# Design review: a minibinder for a Rhodobacterales bacteriophage protein

Target, a bacteriophage protein from Rhodobacterales, or possibly one domain of it: MTANFKTPMLVSDSLRQFARGQECQMRSEWCNGDRETVVLCHSRRRAGTGMAQKPHDFWAYHGCSSCHAAEHMIEDRELYDAIRRTQYAVYAAFGTLTP

Starting binder, 80 residues: QLNINPEPFSEETFEEFLKMFERLMGGRPVPLSPEMRERLRELLEEIFEENKDEFVGRSEEEKELIFAQMVTLVSILANQ

Here is the predicted structure of the unmutated complex.
Amino acid sequence: MTANFKTPMLVSDSLRQFARGQECQMRSEWCNGDRETVVLCHSRRRAGTGMAQKPHDFWAYHGCSSCHAAEHMIEDRELYDAIRRTQYAVYAAFGTLTP
Amino acid sequence: QLNINPEPFSEETFEEFLKMFERLMGGRPVPLSPEMRERLRELLEEIFEENKDEFVGRSEEEKELIFAQMVTLVSILANQ
């Protein structure tokens, strides 16, 4: 497999699959607490300001349905914190290296 | 903080990778074999050079998020 940042489709599927059932990382006042609605959300707020949008995982977060629907009401700082927390969860699940 | 620029890949870029990697490991350095360090460098260099234009026009906080995703992707690929 040629390594590049244009995330291979198999890795992208794993990330979407992993997000299902995770804890919502947005933690907004609109959070519904329902892990079954959590999916890998990609913020459109950043897509409109960037260059190529592949891979979209730069601005991905684990969000419940209510937080996802309320994203437009979330301050940038809260969105970035959600993304950062999501990155840590993904790394812990897939990125840990052993010698 | 992180010194991330659209300049060519360098030793400084790899040092920033190791700092981000350590942060993701909870602040503990993980001993890496010379073979694994070389693999991480090769993967990171390829990914960084192909995608460094994504840093253009971004705030420092956004650059950190982009770089963290590069580090995570490199780690996933190195595990394959």

The site centres on a target helix carrying Y80, R84, Q87 and Y91, flanked by loops presenting F58, W59 and L97. The binder lays helix 3 along it, while helices 1 and 2 cover the edges. The structures and binding outcomes here are all predictions, with no experimental measurements behind them.

Each step mutates the running best, initially the starting binder, and only improvements are carried forward.

## 1. A68T

Binder A68, in helix 3, only grazes target Q87. Set against the running best, the A68T variant is a stronger predicted binder and is kept. Threonine packs against Q87, so its extra bulk probably fills space that alanine leaves open.

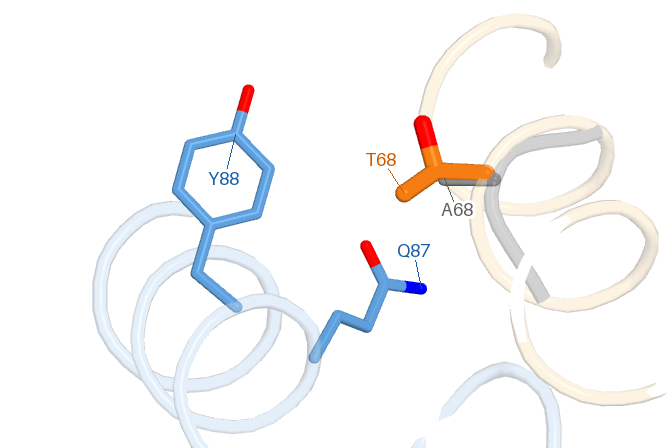
A68T beside target Q87 and Y88, with the old side chain gray, the new one orange and target residues blue. Only one of the repeated predictions is pictured each time, with dashes for its possible hydrogen bonds; the text counts only contacts that most of the models share.

## 2. E61F

Binder E61, early in helix 3, forms salt bridges with target R77 and R84 and rests on Y80, near the like-charged D81. E61F is expected to weaken binding. The ring lies against target Y80 and R84, but this packing apparently cannot replace the charge pairing.

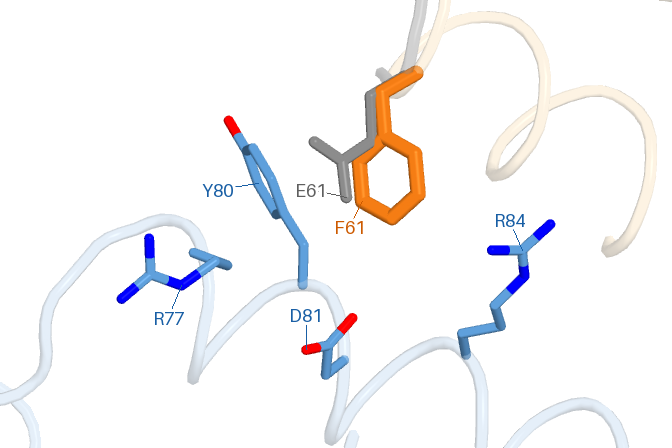
E61F among target R77, Y80, D81 and R84.

## 3. E54D+I76V

Binder E54, in helix 2, contacts target F58, and binder I76, in helix 3, contacts target V11 and F94. If E54D+I76V is made, the binder is predicted to bind worse. D54 only skims target K54 and F58, while V76 keeps F94 but loses V11. Both shorter side chains give up packing, so either could be responsible.

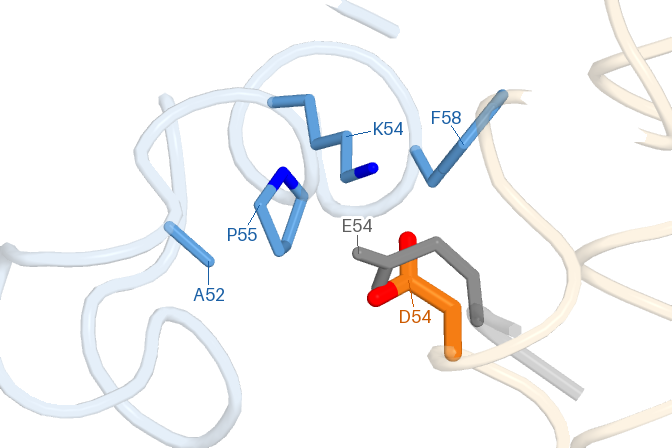
E54D near target K54, P55 and F58.

## 4. L40F

Binder L40, in helix 2, sits against target L97. The L40F variant is modelled as a weaker binder than the running best. Phenylalanine still meets L97, and binder Q69 gains a hydrogen bond to target Q87, so the contacts do not explain the decline.

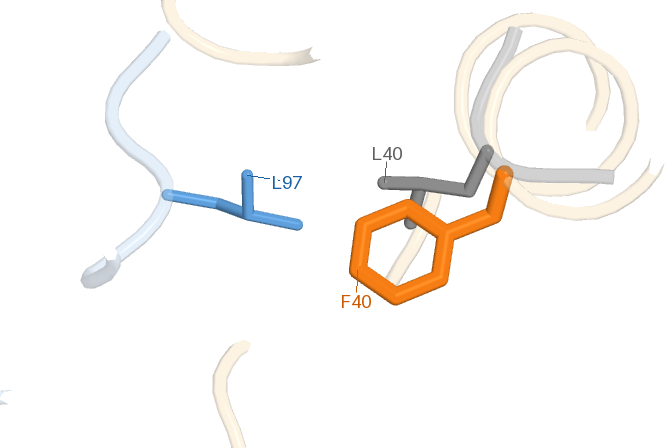
L40F beside target L97.

## 5. E62R+I76V

In helix 3, binder E62 pairs with target R46, lies against W59 and Y80, and hydrogen-bonds to Y80. Binder I76 touches target V11 and F94. E62R+I76V is expected to weaken binding greatly, and the binder can no longer be placed reliably. Repulsion between the new arginine and target R46 is plausible, but the effect of I76V cannot be separated out.

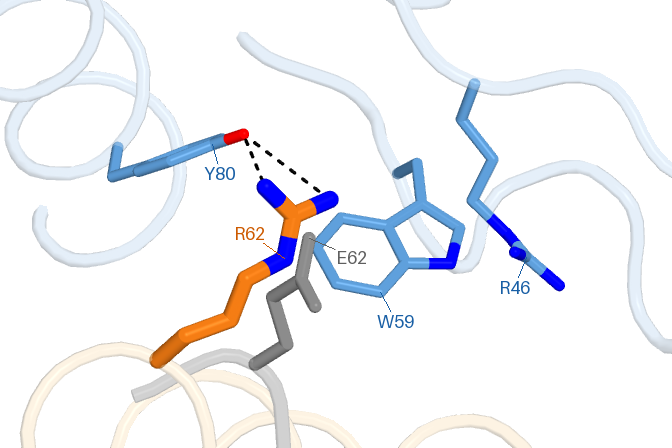
E62R with target R46, W59 and Y80.

## 6. E46N

Binder E46, in helix 2, brushes target M1. With E46N, the binder is predicted to bind about equally well, so the mutation is not kept. Asparagine makes no lasting target contact, which suggests a peripheral position.

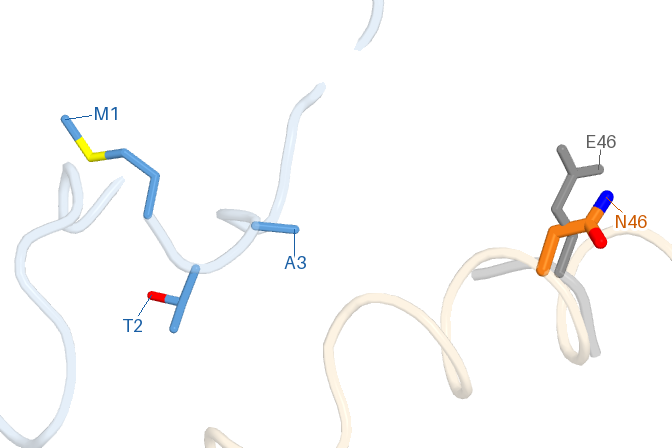
E46N near target M1, T2 and A3.

## 7. E61D

This mutation shortens binder E61, the partner of target R77, Y80 and R84, while preserving its charge. Against the running best, the E61D variant is a weaker predicted binder. Aspartate hardly reaches R77 and Y80 and forms neither salt bridge. Together with E61F, this suggests that the position needs both charge and reach.

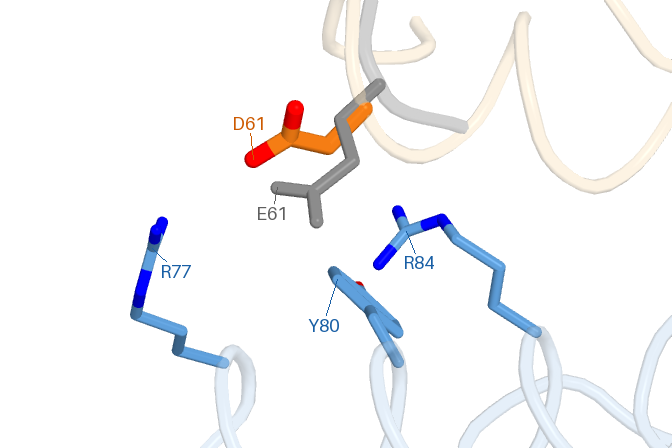
E61D with target R77, Y80 and R84.

## 8. Q69P+L73I

In mid-helix 3, binder Q69 rests on target D57 and F58, while binder L73 lightly touches target T7, P8 and V11. Q69P+L73I is expected to weaken binding sharply. No dependable bound arrangement emerges. Proline lacks the backbone hydrogen-bond donor a helix needs, making it the likelier cause, although neither mutation is tested alone.

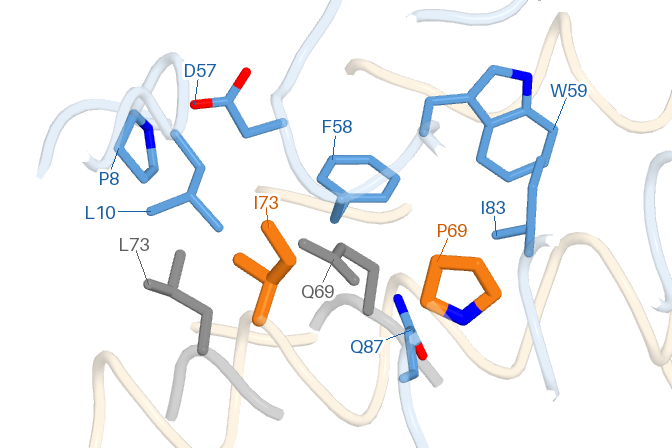
Q69P+L73I with target P8, D57, F58 and Q87.

## 9. L65P

Binder L65, in helix 3, nestles among target W59, Y80 and R84, with a backbone hydrogen bond to Q87. If L65P is made, predicted binding is worse. Proline retains W59 and the hydrogen bond but loses Y80 and R84, and binder E61 loses its salt bridge to R84. Reduced packing and helix strain may both contribute.

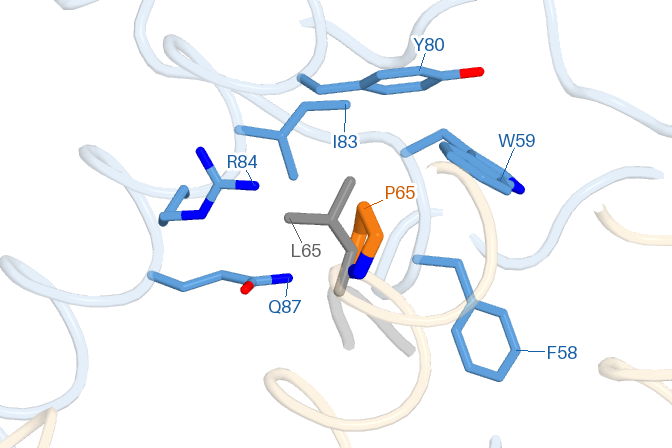
L65P among target W59, Y80, R84 and Q87.

## 10. T72R

Binder T72, in helix 3, leans on target Y91. The T72R variant is computed to be a far weaker binder than the running best. Arginine contacts target Q87 and Y91, while binder F21 loses Y91. A long, charged side chain probably fits poorly in this closely packed, largely nonpolar patch.

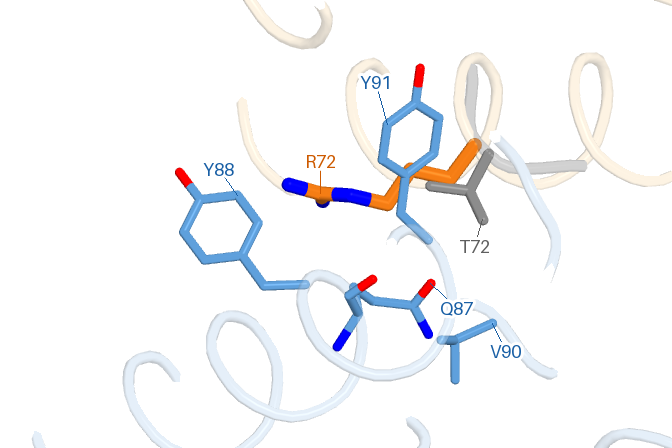
T72R with target Q87, Y88, V90 and Y91.

## 11. S75L

Binder S75, late in helix 3, meets target Y91 and G95. S75L is expected to leave binding about as it is and is not kept. Leucine also reaches target L97, but binder L40 loses L97 and binder F21 loses Y91. The added bulk may simply trade one contact for others.

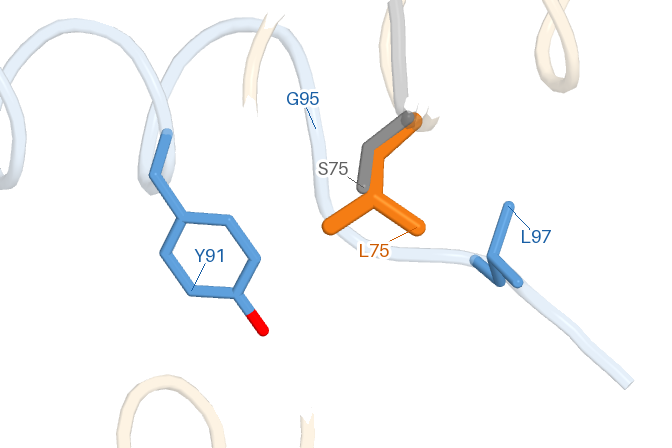
S75L beside target Y91, G95 and L97.

## 12. T72V

Here binder T72, against target Y91, exchanges its hydroxyl for a methyl group. If T72V is made, the binder is predicted to bind better, and it becomes the running best. Valine contacts target V90 as well as Y91, and binder L73 gains target V11, although binder E62 loses its salt bridge to target R46. Read alongside T72R, this points to a preference for a compact, nonpolar side chain.

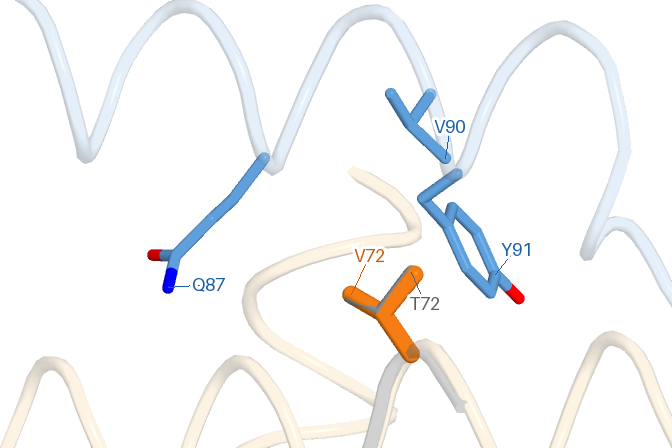
T72V with target Q87, V90 and Y91.

## 13. F21L+N51Y

Binder F21, in helix 1, covers target Y91 and L97, while binder N51, in helix 2, has no stable target partner. The F21L+N51Y variant is a stronger predicted binder than the running best, and both mutations are kept. L21 holds the same partners, Y51 packs against target F58, and the salt bridge from binder E62 to target R46 returns. The new aromatic contact is a plausible reason, but neither mutation can be credited alone.

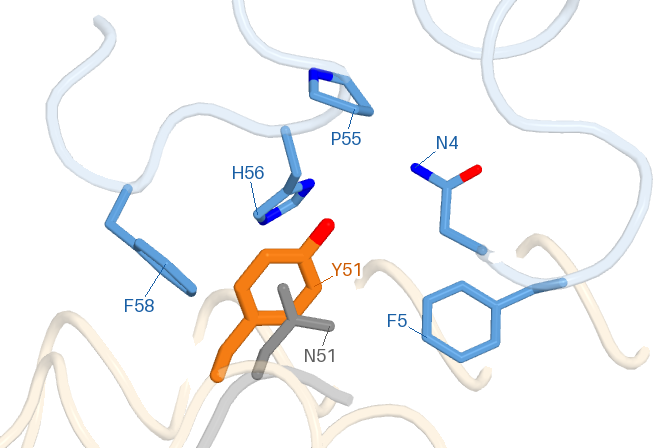
N51Y near target F5, P55, H56 and F58.

## 14. I47V+E64N

Binder I47, in helix 2, rests on target F5, and binder E64, in helix 3, just reaches target R84. I47V+E64N is expected to leave binding essentially unchanged and is set aside. V47 retains F5, and N64 hydrogen-bonds to R84 while binder E61 loses its salt bridge there. The gain and loss may cancel.

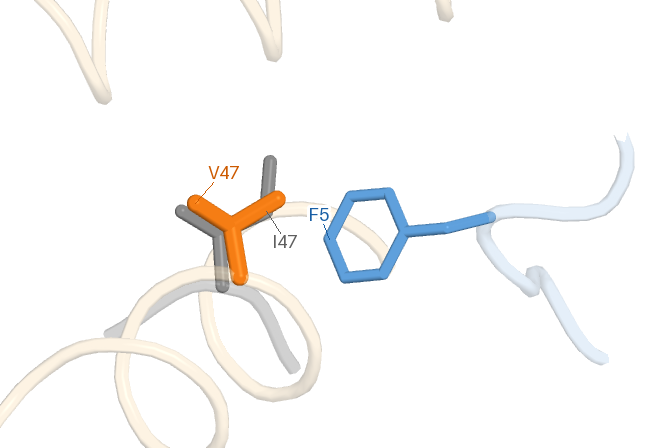
I47V beside target F5.

## 15. P31G

Binder P31, in the loop after helix 1, makes glancing contact with target P99. With P31G, the binder is predicted to bind about as well, so proline stays. Glycine has no persistent target partner, suggesting that the original contact contributes little.

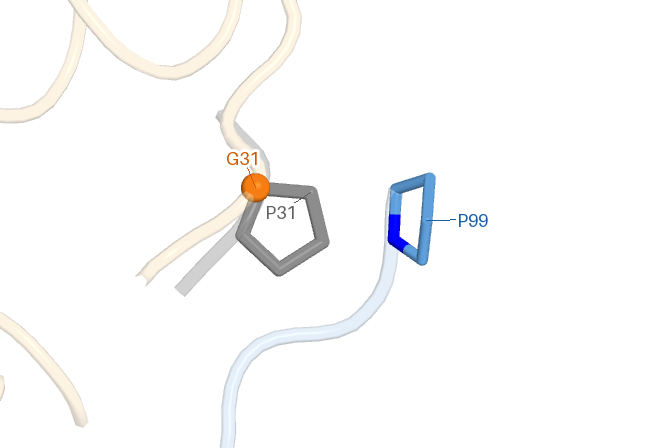
P31G near target P99.

## 16. L73M+S75A

In helix 3, binder L73 now lies against target H56, and binder S75 against target Y91, G95 and L97. The L73M+S75A variant is modelled as roughly equivalent to the running best and is not kept. M73 only brushes target L15, while A75 retains Y91 and G95. Neither the leucine's contact with H56 nor the serine hydroxyl appears essential.

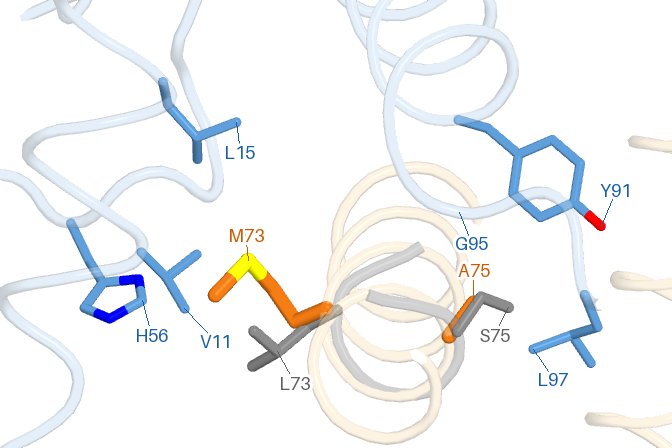
L73M+S75A with target L15, H56, Y91, G95 and L97.

## The final design

The overall best carries F21L+N51Y+A68T+V72 in place of T72. It is predicted to bind far better than the starting binder, with a confidently modelled interface.

Final sequence: QLNINPEPFSEETFEEFLKMLERLMGGRPVPLSPEMRERLRELLEEIFEEYKDEFVGRSEEEKELIFTQMVVLVSILANQ

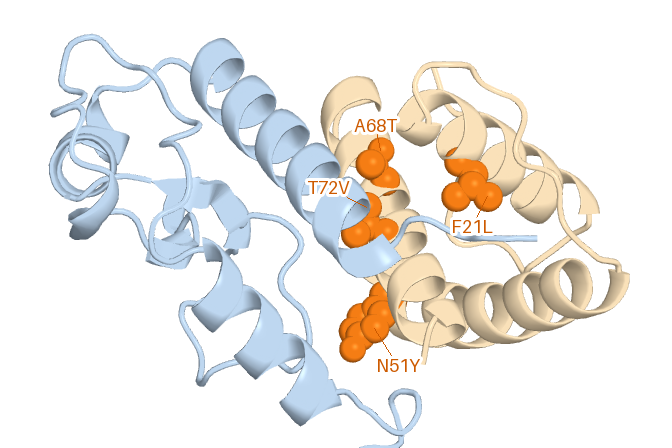
The final complex, with the target pale blue, the binder pale orange and side chains that differ from the start as orange spheres.

## What this target wants

The predictions favor an unbroken helix 3 as the core of the interface. At its start, binder E61 and E62 supply long acidic side chains for target R84 and R46, while binder L65 and I66 provide hydrophobic packing around target W59. In the middle, binder T68 and Q69 meet target Q87, and a compact, nonpolar V72 suits target V90 and Y91. At the far end, binder I76 covers target V11 and F94, and binder N79 hydrogen-bonds to the target backbone.

On the flanks, the favored design places binder L21 and L40 against target L97 and an aromatic Y51 against target F58, though L21 and Y51 are supported only as a pair. Binder positions 31, 46, 47, 64, 73 and 75 tolerate the mutations tried.

The predictions argue against proline in helix 3, arginine at binder position 72, phenylalanine at 40, and shortening or removing the acid at 61. With less certainty, because these mutations come in pairs, they also disfavor reversing the charge at 62 and trimming the side chains at 54 and 76.